User: Which surface does this minibinder cover on urease accessory protein UreG from Cereibacter sphaeroides?

Target: MSHGPLRVGIGGPVGAGKTTLTEKLCAALAHRCSMAVITNDIYTREDAEALMRAQVLPAERIRGVETGGCPHTAIREDASINLAAVADLRRTFPDLDLILIESGGDNLAATFSPELADLTIYVIDTAAGQDIPRKRGPGLARSDLLVVNKIDLAPHVGVDLARLEADTQAARGQRPYVMARMRAGVGVEAIVAFLEREGGLQLLPQD

Starting binder: MSLEEKVEVLKAAADPNAGDILRQIEEILDALEDEEDRRQVERLLSKVYDAYAAGKGTPRQLRRDVFYVARFARRVKEEAEER

Computed backbone of the complex, before any changes:
């Protein structure tokens, strides 16, 4: 059997930081492995264009997939558009090690089909974290990694970080999580370590 | 060739980290009580061995395959525990 590149699904609500996480992972990994990105946009290729403007990967390694009004369906119930993009990237870049697949739009309970993603990362922000005990969903509870982003905003939204982490731990059980400030790069190394540990991603040494 | 013998060949061919993952797969197989659950994991391991024995895999490809089987085995175990 010949399993292809590691496929990592990145999900979470709008505004939580999925695209920022994708950019930071590309910046950290593009010189250490062969990688590509698929973005799921509702009507335009805005997330793909944002990644191209960030210059973290060559444009030919970024695929924008237009999902129409149903981006949840494109990663779960009918993943054919995303699977076709994966197949095209594998044909174009036979040496791929990693594909990041960013979900689009609304994301409340959305998870990735096991046929599409090998590992899942779910991203929430600190404001959403206030309601972890009451508003759990499959992504928060059962993703392979949870990223709680924007922890620097906790004082501004009235969140006690110790309580947030305790609630996160309770919801996750034995499943890992990272408390992060993605815009500042805080948490990126922990996410890379997760991909190495759980995904078997093999990286060129840093200089 | 028994599955156990195939796994020992894979361990000898794998890097140390993939070898550790192969031992984890064996632990999951020992813990699985349902025969169909066990057969699903065993079939994937045998496919990894068949590809290696046919000369189709690099050490990097073997590592990818071993990690994939481990993830599949963990899902099978989790689903069995929910039943």
């Amino acid at each position: 059997m010949s399993h292809g590149p590691l496929r990592v699904g990145i999900g979470g609500p709008v505004g939580a930081g999925k695209t920022t996480l994708t950019e930071k992972l590309c910046a950290a990994l593009a010189h250490r492995c062969s990688m590509a990105v698929i973005t799921n946009d509702i009507y335009t290729r805005e997330d793909a264009e944002a990644l191209m403007r960030a210059q973290v990967l060559p444009a030919e390694r970024i695929r924008g997939v237009e999902t129409g009004g149903c981006p949840h369906t494109a990663i779960r119930e009918d993943a054919s558009i995303n699977l076709a993009a994966v197949a095209d990237l594998r044909r174009t870049f036979p040496d791929l090690d990693l594909i990041l697949i960013e979900s689009g739009g609304d994301n409340l309970a959305a998870t990735f089909s096991p046929e599409l993603a090998d590992l899942t990362i779910y991203v929430i922000d600190t404001a959403a974290g206030q309601d972890i005990p009451r508003k759990r969903g499959p992504g928060l509870a059962r993703s392979d990694l949870l990223v709680v982003n924007k922890i620097d905003l906790a004082p501004h939204v009235g969140v006690d970080l110790a309580r947030l982490e305790a609630d996160t731990q309770a919801a996750r059980g034995q499943r890992p999580y990272v408390m992060a400030r993605m815009r500042a790069g805080v948490g990126v190394e922990a996410i890379v370590a997760f991909l190495e540990r759980e995904g078997g991603l093999q990286l060129l040494p840093q200089d | 060739m028994s599955l156990e013998e195939k796994v020992e060949v894979l361990k000898a061919a794998a890097d140390p980290n993939a070898g550790d993952i192969l031992r984890q797969i064996e632990e999951i197989l020992d813990a699985l009580e349902d025969e169909e659950d066990r057969r699903q994991v065993e079939r994937l391991l045998s496919k990894v061995y068949d590809a290696y024995a046919a000369g189709k895999g690099t050490p990097r490809q073997l590592r990818r395959d071993v990690f994939y089987v481990a993830r599949f085995a963990r899902r099978v175990k989790e689903e069995a525990e929910e039943r």

Reply: It covers the target's N-terminal tail and a neighboring, largely acidic surface that includes D97, D118, D144 and E198, mainly using its fourth helix. Every structure and binding outcome here comes from computation, not experiment. Each round compares swaps in the binder with the template, the best design so far.

User: Is F67Q+V69Y+E78F worth pursuing for binding?

Reply: No, it is predicted to bind far worse. In the template, F67 rests on target G199 and G200, V69 grazes target M1, and E78 pairs with target R175. The variant has no reliable placement, so the damage can't be traced to one swap.

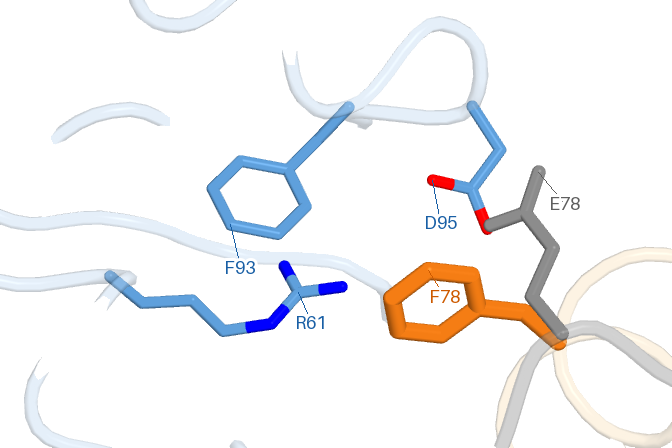
E78F near target R61, F93 and D95, with the old binder overlaid on the new pose, the old side chain gray, the new one orange and target residues blue. Throughout, dashed lines are the polar contacts of just the one model drawn; only those that persist from model to model count as bonds in the text.

User: Would A51V+R60K+Q61Y+D65W tighten or loosen the grip?

Reply: Loosen it greatly, by prediction. Binder A51, Q61 and D65 hold the target's first three residues, while R60 pairs with target D97. Larger side chains may crowd the tail, but no dependable pose emerges to confirm that.

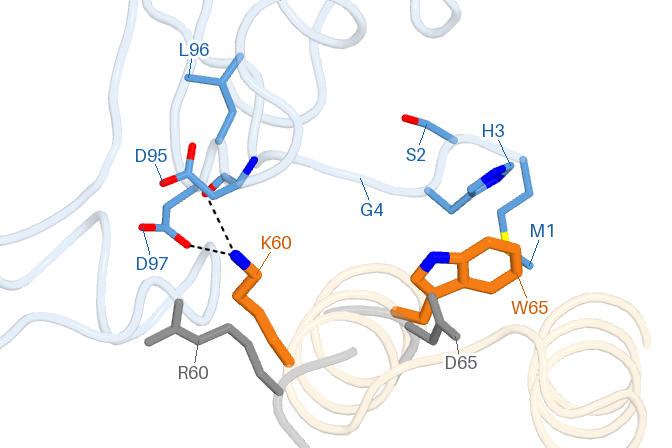
D65W and R60K beside target M1 to G4 and D95 to D97.

User: Is binding impaired by D65I+R71Y+R74H?

Reply: Yes, predicted binding is severely impaired. The swaps remove side chains that hydrogen-bond to the target's H3 backbone and form salt bridges with its D144 and E198. Losing those polar links plausibly matters, though the new pose is uncertain.

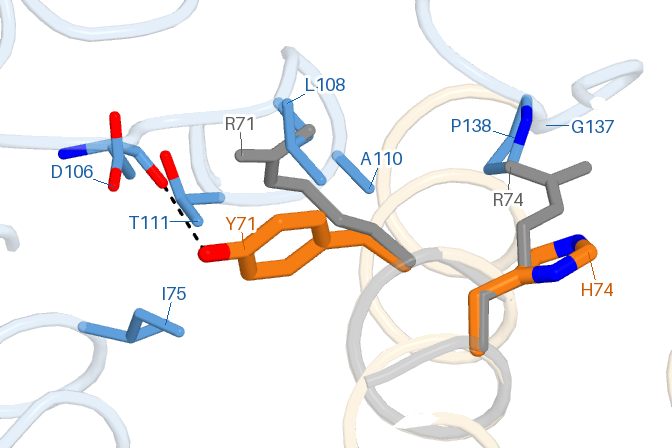
R71Y and R74H near target I75, D106 and L108, with the old binder overlaid on the new pose.

User: Would R64L+E78F make a stronger or weaker binder?

Reply: Stronger, as modelled, and it becomes the template. R64's salt bridge with target D97 gives way to L64 lying against D97 and G200, while F78 loses the bridge to target R175. Binder R60 gains contact with target Q202, and Q61 shifts to the target's P94 backbone. These exchanges don't clearly explain the gain.

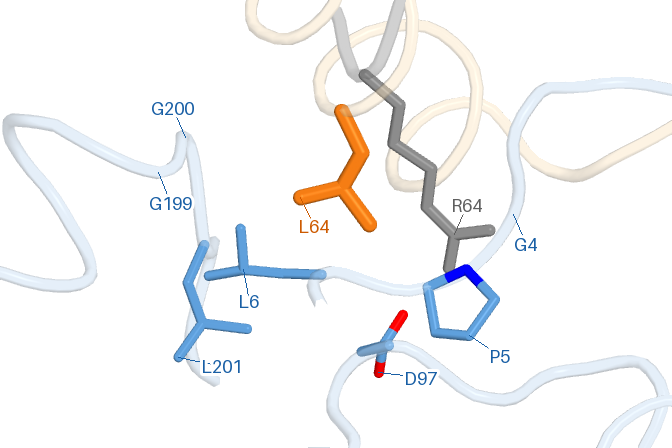
R64L among target G4, L6, D97 and G200.

User: Is R60K+R63H+F72K+R75K worth pursuing?

Reply: No, its computed binding is far worse. K60 and H63 keep their target partners, and neither K72 nor K75 makes steady contact. Binder L64 leaves target G200, and D65 trades the target's H3 backbone for that of M1. That rearrangement may be the cost.

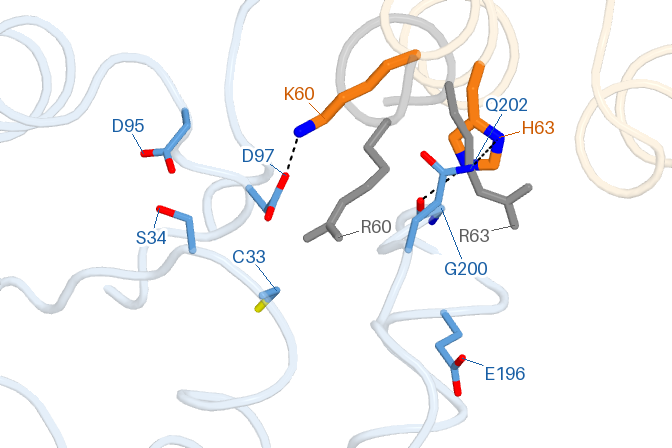
R60K and R63H near target D95, D97, G200 and Q202.

User: Would R60K+R63H+L64Q+F78E tighten or loosen the grip?

Reply: Tighten it, the prediction says, making this the template. K60 keeps the bridge to target D97 and adds a hydrogen bond to the D95 backbone. H63 holds target G200 and Q202, Q64 meets target G4, and E78 just reaches target R175. R60K and R63H also appear in the previous round, so their effect seems to depend on the accompanying swaps.

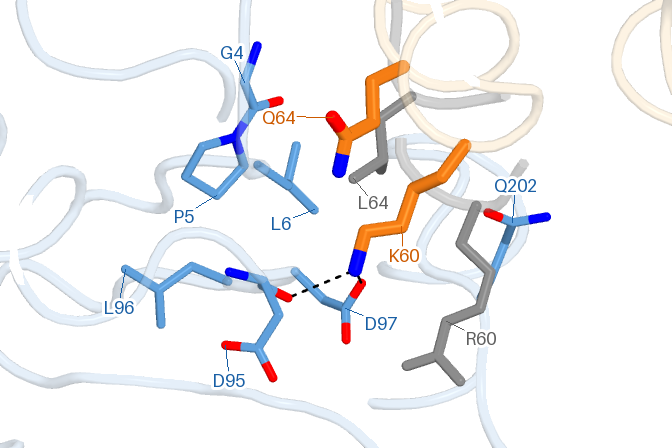
L64Q and R60K beside target G4, D95, L96 and D97.

User: Does K47Q+R71I+R75K impair binding?

Reply: Not at all; predicted binding is enhanced, and these swaps carry forward. I71 gives up a salt bridge with target D118 but still sits against D118 and L119. K75 keeps the bond to the target's D118 backbone and adds a bridge to D144, while binder E82 pairs with target R175. Q47 largely releases target M1. Nonpolar packing at 71 with charge at 75 may suit this patch.

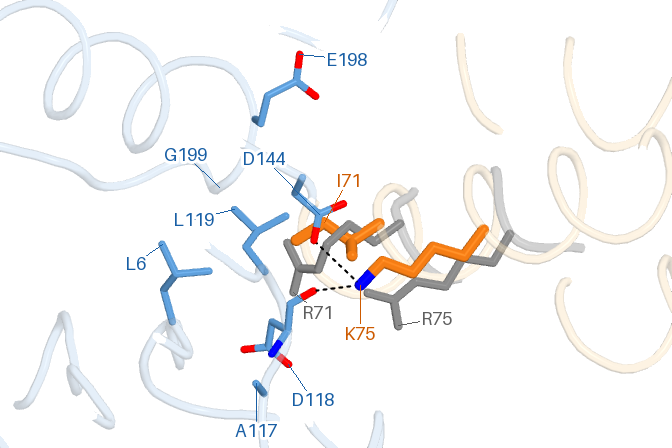
R71I and R75K near target D118, L119 and D144.

User: With G57L, would you call the binder stronger or weaker?

Reply: Slightly stronger in the prediction, so L57 joins the template. The loop glycine has no steady partner, whereas leucine reaches target S2, probably burying a little more of the tail.

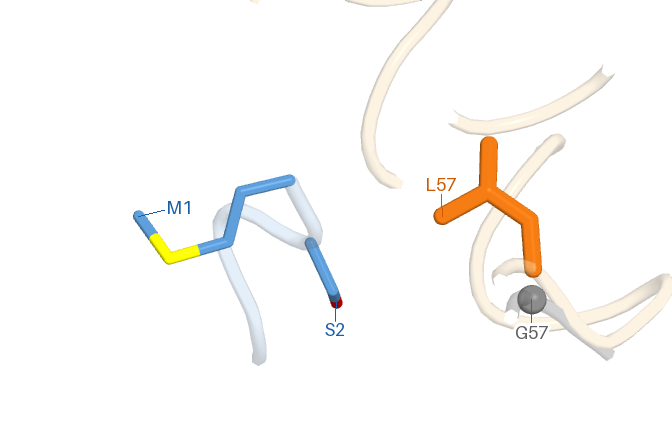
G57L beside target M1 and S2.

User: Is K75W worth pursuing for binding?

Reply: No, it is expected to bind far worse. Tryptophan leans on target P114 but loses lysine's bonds to target D118 and D144, and binder L57 and Q64 slip off the tail. New contacts elsewhere don't compensate, suggesting that this acidic spot favors a positive charge over aromatic bulk.

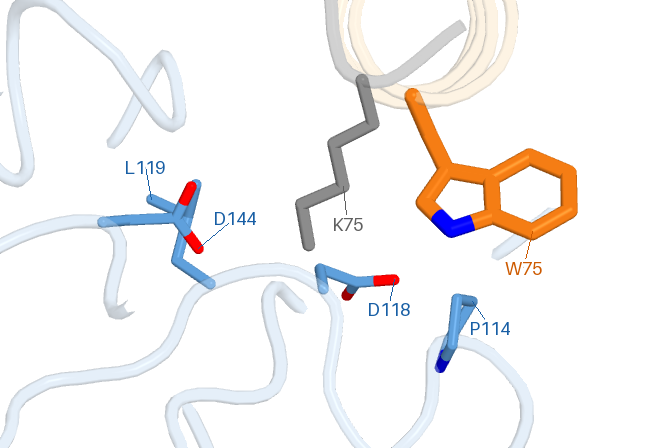
K75W among target P114, D118, L119 and D144.

User: Would H63N+Q64T+Y68S+R74F tighten or loosen the hold?

Reply: Loosen it sharply, as computed. The template residues touch target Q202, G4, H3 and E198, respectively. Shrinking three and removing the fourth's charge probably weakens several footholds at once, and no trustworthy pose remains.

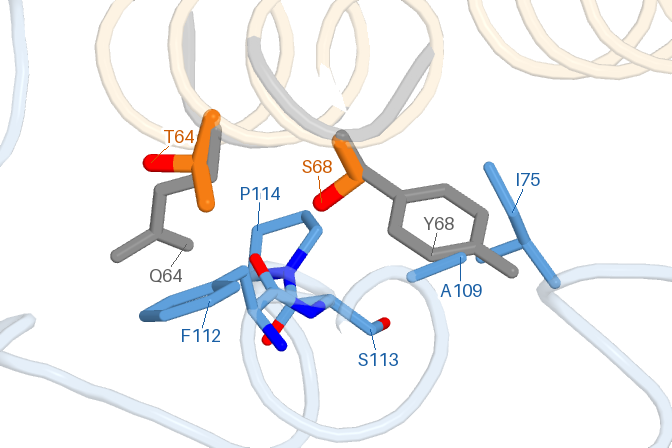
Y68S and Q64T near target I75, F112 and P114, with the old binder overlaid on the new pose.

User: Is binding impaired by D65N+I71Y?

Reply: Yes, heavily, according to the prediction. The binder moves: N65 skims target A30 and H31 instead of holding S2 and H3, and Y71 meets target A27 and V56 instead of D118 and L119. Either lost charge or added bulk could be responsible.

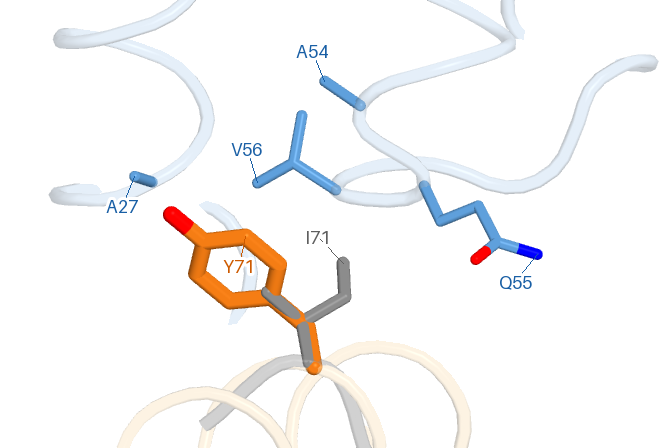
I71Y near target A27, A54, Q55 and V56, with the old binder overlaid on the new pose.

User: Would Q61L give a stronger or weaker binder?

Reply: Weaker, as modelled, so Q61 stays. Both side chains lie against target S2, leaving the drop unexplained by contacts. A polar amide may simply suit the serine's surroundings better.

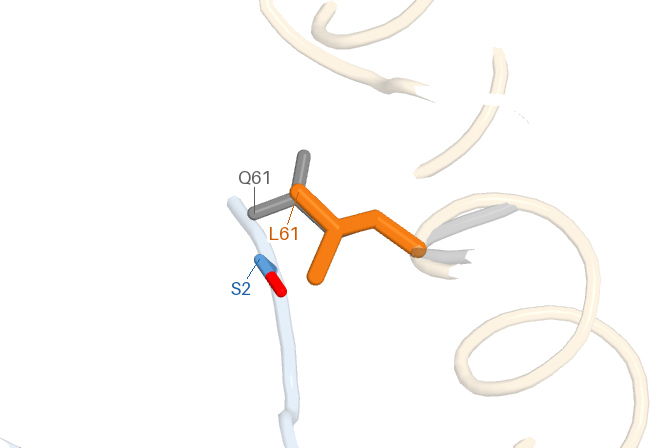
Q61L beside target S2.

User: Is G19A+D20E+Q47K+F72K worth pursuing?

Reply: Yes, it is predicted to bind slightly better and becomes the template. Binder positions 19 and 20 still lack steady contacts, K47 brushes target M1 as Q47 does, and K72 now grazes target P114. Contacts explain little here, though alanine might steady the second helix.

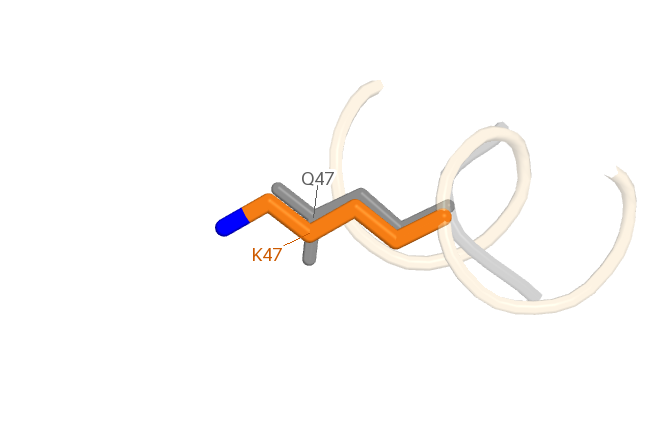
Q47K, with no target residue close enough to draw.

User: Would A12R+K47Q+H63Y+F67M tighten or loosen the grip?

Reply: Likely neither; predicted binding is about the same, and the template stands. R12 finds no steady partner, and Q47 makes a backbone hydrogen bond with target M1. Y63 retains target G200 and Q202, while M67 covers target G199 and G200 as phenylalanine does, suggesting some tolerance at both positions.

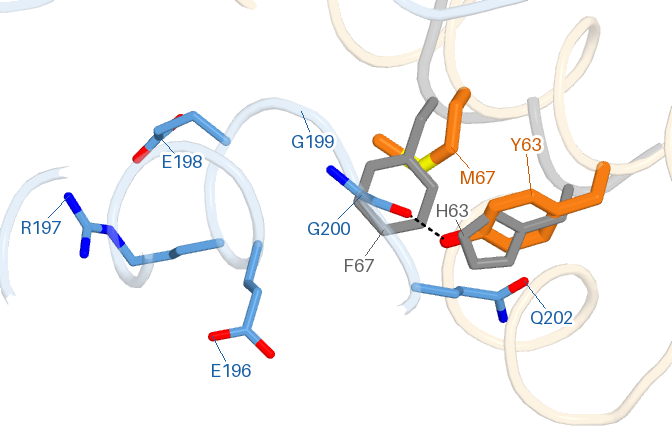
F67M and H63Y near target G199, G200 and Q202.

User: Is binding impaired by M1P+N17R+E79A+E81D in the binder?

Reply: No, computed binding is preserved, and the template is unchanged. R17 adds a hydrogen bond to the target's E196 backbone without evident net benefit. The other positions have no lasting contact before or after.

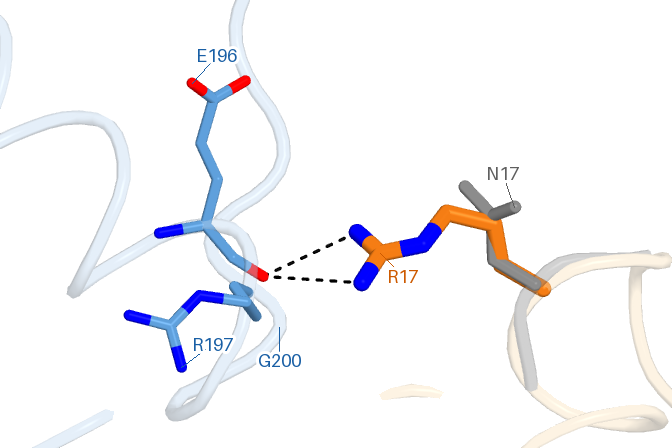
N17R near target E196, R197 and G200.

User: Which design comes out best, and what does this target want?

Reply: The best carries G19A+D20E+G57L+R60K+R63H+R64Q+R71I+F72K+R75K. Its interface is confidently modelled, and it is predicted to bind far better than the start.

Final binder: MSLEEKVEVLKAAADPNAAEILRQIEEILDALEDEEDRRQVERLLSKVYDAYAAGKLTPKQLHQDVFYVAIKARKVKEEAEER

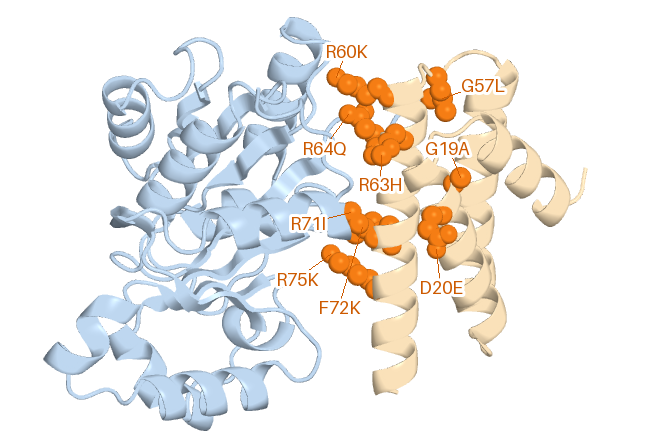
The whole final complex, with the target pale blue, the binder pale orange and side chains that differ from the start as orange spheres.

The predictions favor a fourth helix with complementary charges: binder K60, R74 and K75 facing target D97, E198 and D144, and binder E78 and E82 facing target R175, with E82 also reaching target R142. Between them, they favor nonpolar side chains, with phenylalanine or perhaps methionine at 67 over the target's glycine pair and isoleucine at 71 against target D118 and L119. Binder position 63 accommodates several residues that hydrogen-bond to the target's G200 backbone. Along the target's tail, the preferred set is binder L57 and Y68 for packing, with polar Q61, Q64 and D65.

Single swaps argue against tryptophan at 75 and leucine at 61. Every variant that replaces D65 or puts tyrosine at 71 also has far worse predicted binding, so both are best avoided, although neither change is tested alone.